The binder covers a patch of hypoxanthine phosphoribosyltransferase where a helix bearing charged side chains and leucines lies beside a loop of aromatic and acidic residues. All structures and outcomes here are computed predictions, untested by experiment.

Target sequence: MKSPVPSIMIPAAEIQQRVQELAELVSQEYADRNLTLLGVMTGSLMFLADFMRHLNVPHQVGIIQASSYVGQVTTPGNLKVNLDFLPCLAGRHVLLIDDILDTGQTLAQLQEKVKVLQPASIQTATLLWKKSRTTHAVEPDYFGFEIEDRFVVGYGLDYNDDYRHLPDICELTESLS

Starting minibinder, 63 residues: MKKPSKLTKEDRAILEYLRDNPDIKLSEEGKAEMRRLLRKSFNSTNSDDQQLFREVFPIFKKQ

Here is the predicted structure of the unmutated complex.
Amino acid sequence: MKSPVPSIMIPAAEIQQRVQELAELVSQEYADRNLTLLGVMTGSLMFLADFMRHLNVPHQVGIIQASSYVGQVTTPGNLKVNLDFLPCLAGRHVLLIDDILDTGQTLAQLQEKVKVLQPASIQTATLLWKKSRTTHAVEPDYFGFEIEDRFVVGYGLDYNDDYRHLPDICELTESLS
Amino acid sequence: MKKPSKLTKEDRAILEYLRDNPDIKLSEEGKAEMRRLLRKSFNSTNSDDQQLFREVFPIFKKQ
């Protein structure tokens, strides 16, 4: 079996510029609001880190570890989310930081779980948006790049936990074993 | 299904006006309106709209 070979779809320089622009825009919009970032791990690791370093407003940071059942979220009861180590969200303006919006099912379920913690508001920022696959009424409040329905890795996105470290967003161009 | 926002011709004209007249002073109401338009341009799937964001946002930040 041949191993998949990544080819660059979005170069690191474009990612960095877009993430900086997003952070500066969010800084303008949250200037007088108590901002808490919640990174959806592990895929948002690099996006969250780069994003927060460009923010010009005070903020808190927490992580949410979410796992899908058998590699996807198919029902509301199948998403496992660890909220045990979050900072207090009551009255905070929460921005969820996620790597990719696909169908929107995972994002919708996550928003409902966070809502129970009584934030003042919840918005979402996703680095990538597969708009053609989004079927829920949940859209990102901010997105980095709209992409075609292709399998991507890099900049925190993985295939079987590999490739997260790549600085670019890459498409795998060979069949998977 | 809700589609992504795209700048209307009117939205673009307002953003282009600030780009072409960078020394104007915006009222607080004008700043709020410009901020909403900049977010719309940032979140557009149209590359011309995103390019307009890049041209206007640096000017707006100096307000």

The target's helix includes Arg18 through Glu29, and its loop includes Asp141 through Glu146. Each design makes a replacement in the current lead, the best binder so far, which is initially the starting sequence.

## Design 1: Q50R

Q: What does Q50R, adding a positive charge to binder helix 3, do?

A: Predicted affinity is lower. Gln50 grazes target Arg18 and Phe143, while Arg50 only grazes Arg18. Among other shifts, binder Asn43 loses its hydrogen bond to the target Phe143 backbone, which may contribute.

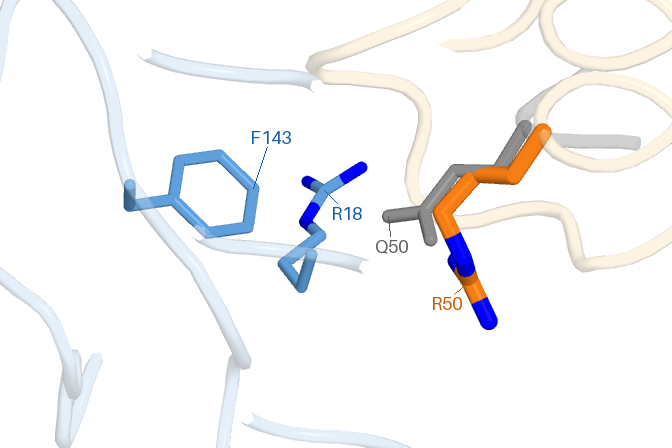
Q50R near target Arg18 and Phe143, with the old side chain gray, the new one orange and target residues blue. Only one of the repeated predictions is pictured each time, with dashes for its possible hydrogen bonds; some don't hold up in repeat predictions, and the text doesn't count them.

## Design 2: F57H

Q: How does F57H, a more polar ring in helix 3, fare?

A: It has lower predicted affinity. Phe57 rests against target Glu24, Leu25 and Gln28, but histidine keeps only Glu24. Polarity may be unwelcome here.

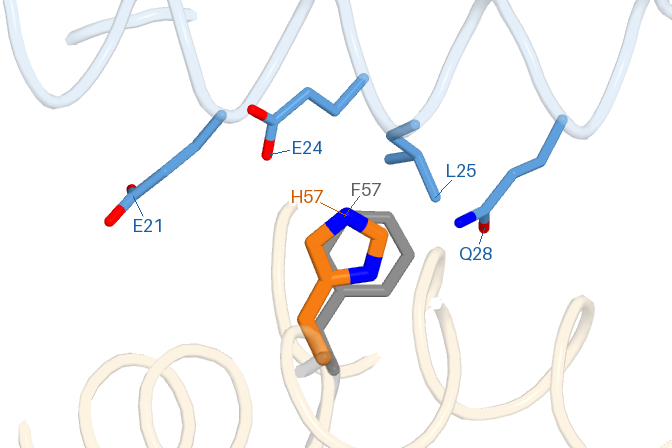
F57H beside target Glu24, Leu25 and Gln28.

## Design 3: F57M

Q: What about a flexible, nonpolar chain there, F57M?

A: Predicted affinity is higher, and this becomes the current lead. Met57 keeps target Glu24 and Leu25 but gives up Gln28. Binder Arg39 gains contact with target Leu25, and binder Asn43 with target Phe143, so methionine may let the interface settle better.

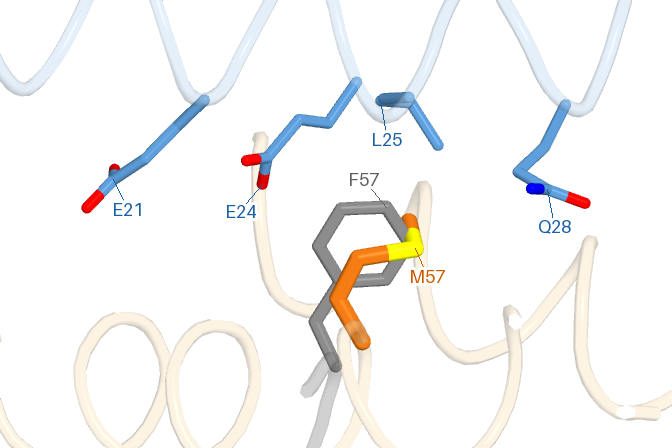
F57M beside target Glu24, Leu25 and Gln28.

## Design 4: R39Y

Q: What follows when R39Y trades charge for a ring in helix 2?

A: Predicted affinity is about the same, so Arg39 stays. Both side chains meet target Leu25 and Tyr142. Tyrosine loses the salt bridge to target Glu29 but hydrogen-bonds to the Asp141 backbone, perhaps an even exchange.

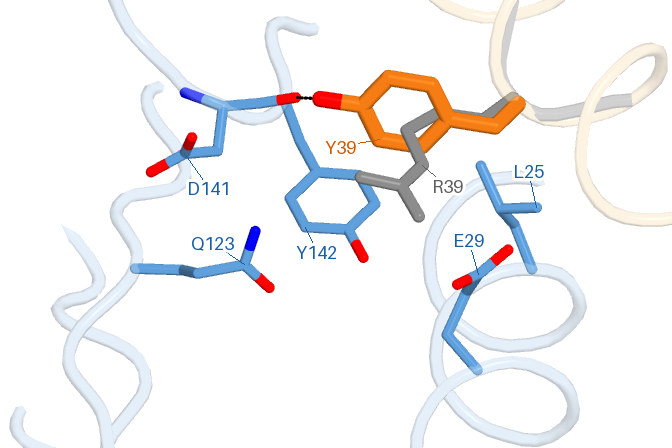
R39Y among target Leu25, Glu29, Asp141 and Tyr142.

## Design 5: M57L

Q: Does a branched chain in helix 3, M57L, make a difference?

A: Predicted affinity hardly moves, and Met57 remains. Leucine keeps target Glu24 and loses Leu25, while binder Lys61 gains target Gln28. Histidine also lacks the Leu25 contact, so that loss alone seems not to explain its result.

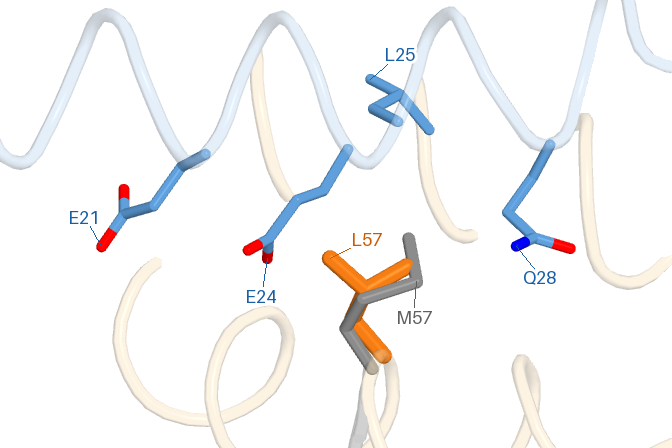
M57L beside target Glu24, Leu25 and Gln28.

## Design 6: F42I

Q: What happens when F42I swaps a helix 2 ring for a smaller nonpolar group?

A: Predicted affinity is much lower. Phe42 nestles among target Arg18, Glu21, Leu22 and Leu25, with a backbone hydrogen bond to Arg18. The variant cannot be placed reliably on the target, possibly because isoleucine cannot fill the ring's space.

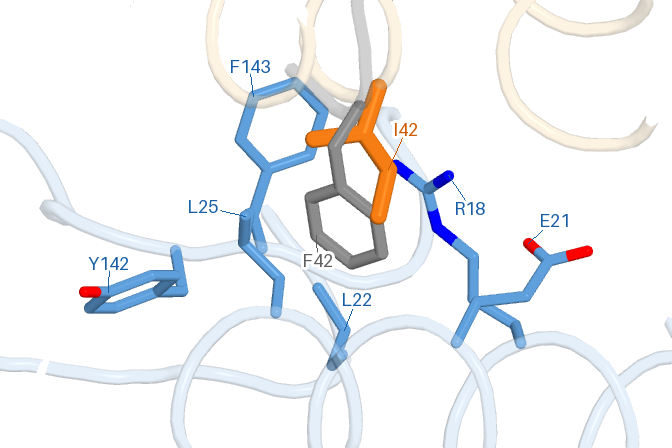
F42I among target Arg18, Glu21, Leu22 and Leu25.

## Design 7: N43W

Q: How does N43W, a large ring in helix 2, compare?

A: It gives far lower predicted affinity. Asn43 hydrogen-bonds to the backbone of target Asp141 and Phe143. Tryptophan keeps only the latter bond and lies against target Leu25, Tyr142 and Phe143. Binder Arg39 loses its packing with target Leu25, Glu29 and Tyr142, which suggests crowding.

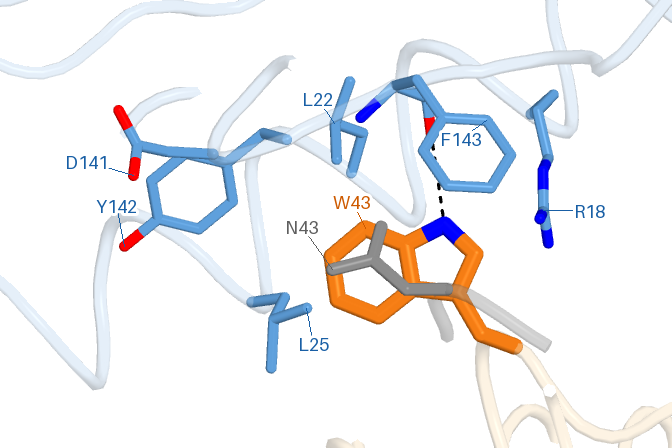
N43W near target Leu25, Asp141, Tyr142 and Phe143.

## Design 8: F60M

Q: What comes of exchanging a helix 3 ring for methionine in F60M?

A: Predicted affinity is essentially unchanged, and Phe60 stays. The ring leans on target Gln28, which methionine only brushes, so close packing there appears dispensable.

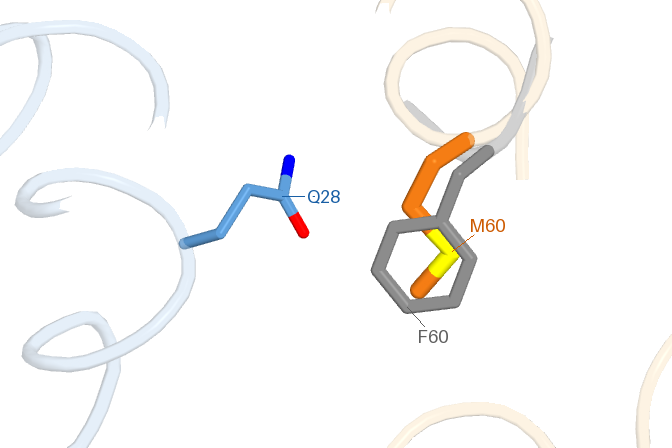
F60M beside target Gln28.

## Design 9: T45V

Q: T45V turns a hydroxyl into a methyl in the loop between binder helices 2 and 3. What results?

A: Higher predicted affinity makes this the current lead. Thr45 contacts target Glu146, and Val45 adds Phe143. A nonpolar group of similar size plausibly suits that aromatic neighbor.

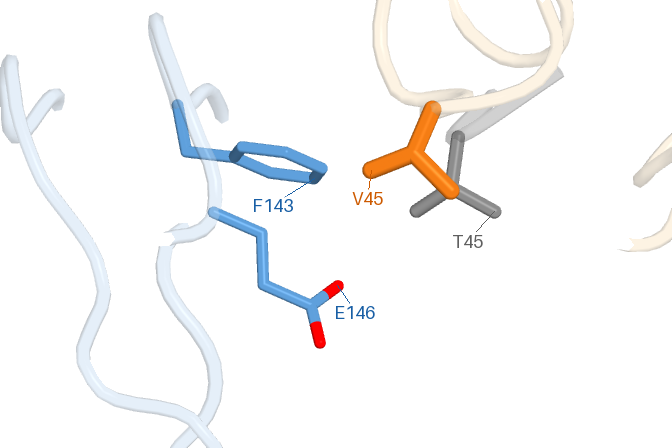
T45V beside target Phe143 and Glu146.

## Design 10: F60N

Q: What does a small amide in helix 3, F60N, do?

A: Predicted affinity is much lower. The contact with target Gln28 disappears, and Asn60 finds no lasting partner on the target. Since methionine is tolerated with little contact, nonpolar bulk or helix stability may be what matters.

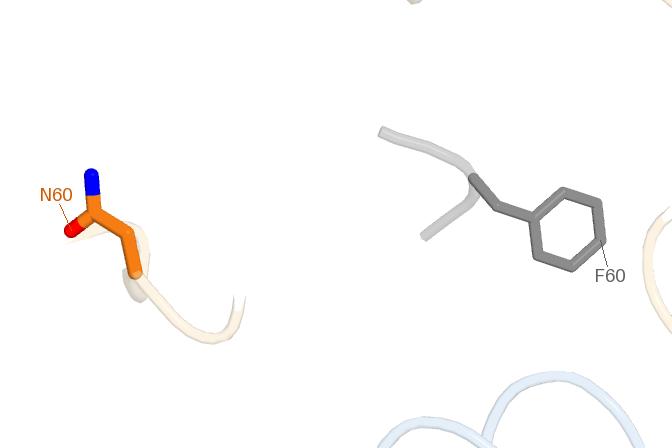
F60N, with the old binder laid onto the new pose.

## Design 11: F53Y

Q: How does F53Y, adding a hydroxyl in helix 3, turn out?

A: Predicted affinity ends up far lower. Tyrosine retains the ring's contacts with target Glu21 and Leu25 and adds a hydrogen bond to the Glu21 backbone. However, binder Val45 loses target Phe143 and Glu146, so accommodating the hydroxyl may shift the binder.

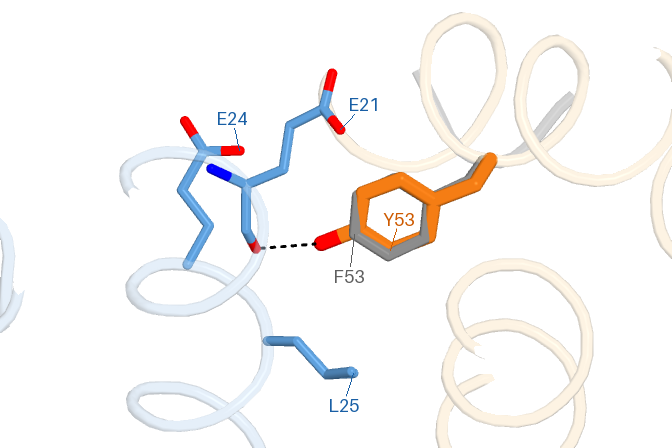
F53Y near target Glu21, Glu24 and Leu25.

## Design 12: R54N

Q: What if R54N makes a helix 3 side chain short and neutral?

A: The design has much lower predicted affinity. Arg54 lies against target Glu21 and forms a salt bridge with it. Asparagine offers only a hydrogen bond, apparently a poor substitute for charge and reach.

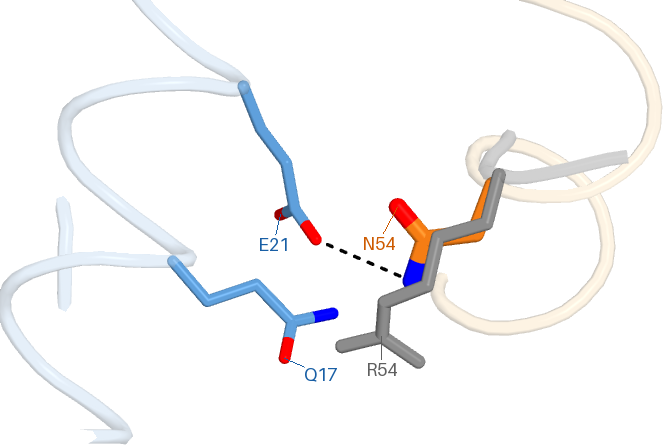
R54N near target Gln17 and Glu21.

## Design 13: V45I

Q: What does an extra carbon in the binder loop, V45I, bring?

A: Predicted affinity is far lower. Valine sits against target Phe143 and Glu146, whereas isoleucine only skims them. The larger group may not fit.

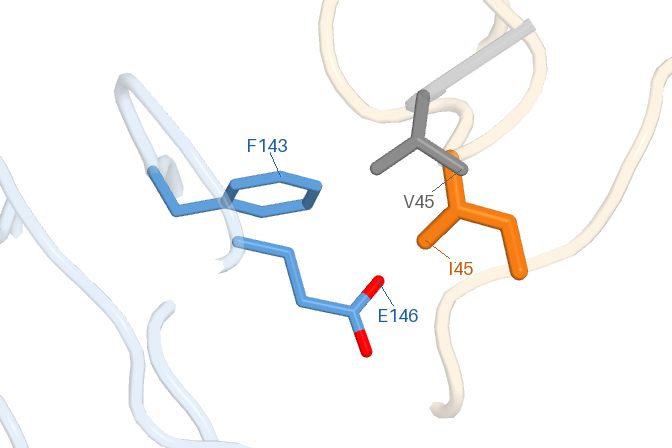
V45I beside target Phe143 and Glu146.

## Design 14: Q50R

Q: How does Q50R in helix 3 fare alongside Met57 and Val45?

A: This time predicted affinity is higher, and the design becomes the current lead. Gln50 only grazes target Arg18, but Arg50 rests against it despite their like charges and hydrogen-bonds to the target Gly144 backbone. The earlier replacements may permit this arrangement, though neither can be credited alone.

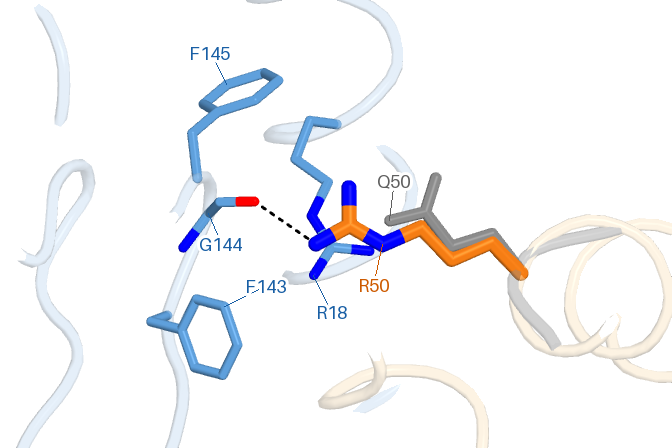
Q50R near target Arg18, Phe143 and Gly144.

## Design 15: E28A

Q: What is the effect of E28A, removing a charge from binder helix 2?

A: Much lower predicted affinity follows. Neither side chain stays in touch with the target, yet binder Val45 loses target Phe143 and Glu146, and binder Arg50 loses its bond to target Gly144. The effect seems indirect, perhaps through the binder's fold.

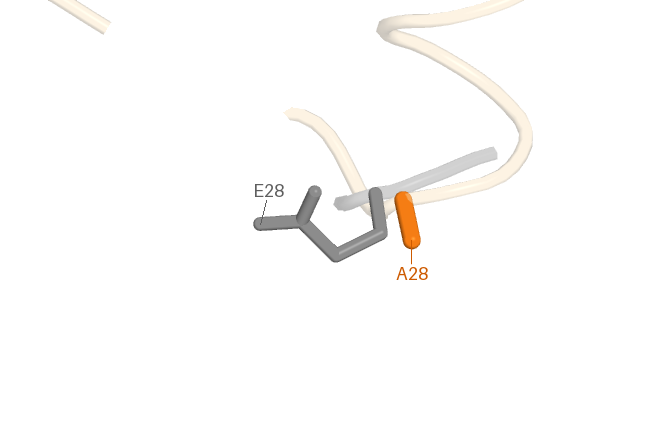
E28A in the binder, with no target residue close enough to draw.

## Design 16: L18F

Q: And L18F, placing a ring in binder helix 1?

A: Predicted affinity is lower. Neither residue makes a lasting target contact, so the contacts leave this unexplained.

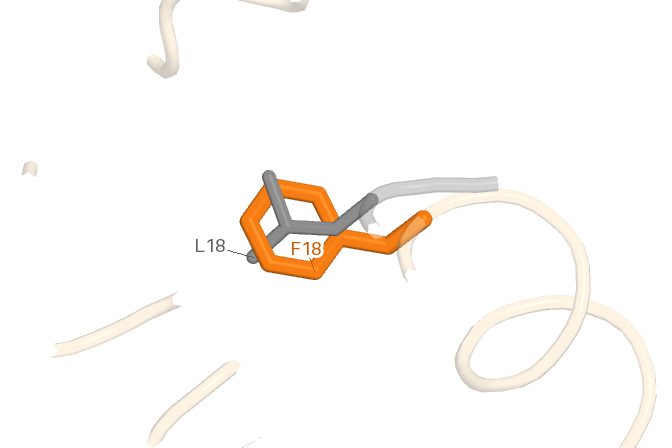
L18F in the binder, with no target residue close enough to draw.

## Design 17: F42E

Q: What happens with a negative charge in helix 2, F42E?

A: Predicted affinity is far lower. Phe42 fits among target Arg18, Glu21, Leu22 and Leu25, whereas the glutamate variant has no dependable placement. Isoleucine fails too, suggesting that the ring's shape matters beyond being nonpolar.

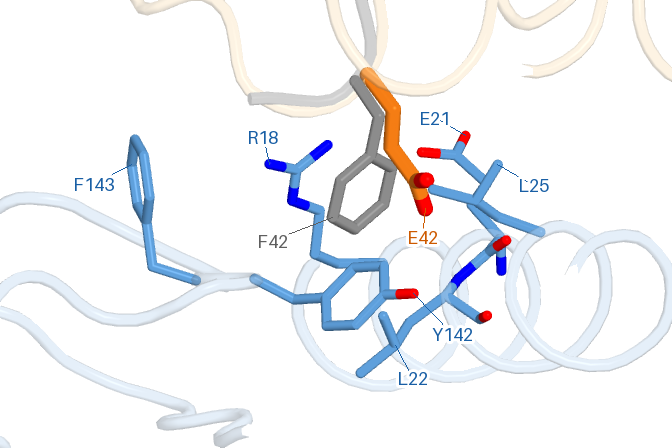
F42E laid onto the earlier design's pose, near target Arg18, Glu21, Leu22 and Leu25.

## What the predictions favor

Design 14 is the best overall, carrying F57M, T45V and Q50R. Its interface is confidently modelled, and its predicted affinity is much higher than the starting binder's.

Final sequence: MKKPSKLTKEDRAILEYLRDNPDIKLSEEGKAEMRRLLRKSFNSVNSDDRQLFREVMPIFKKQ

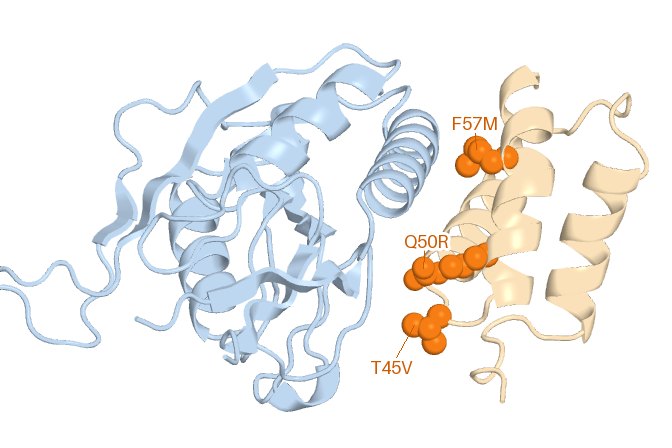
The final complex, with the target pale blue, the binder pale orange and side chains that differ from the start as orange spheres.

Against the target helix around Leu25, the predictions favor phenylalanine at binder positions 42 and 53, and methionine or leucine at 57. Binder position 60 suits phenylalanine or methionine. Binder Arg54, Lys61 and Arg39 pair with target Glu21, Glu24 and Glu29 respectively, although tyrosine serves about as well at 39 and position 61 is untested.

Along the target loop, they favor backbone hydrogen bonds from binder Asn43 and a compact, nonpolar Val45. Binder Arg50 helps in the company of Met57 and Val45, but not in the starting sequence.

They argue against removing the ring at binder position 42, enlarging 43 or 45, adding a hydroxyl at 53, giving up the salt bridge at 54, or making 57 or 60 polar. Binder Leu18 and Glu28 are also worth keeping, since even replacements without direct target contact can lower predicted affinity.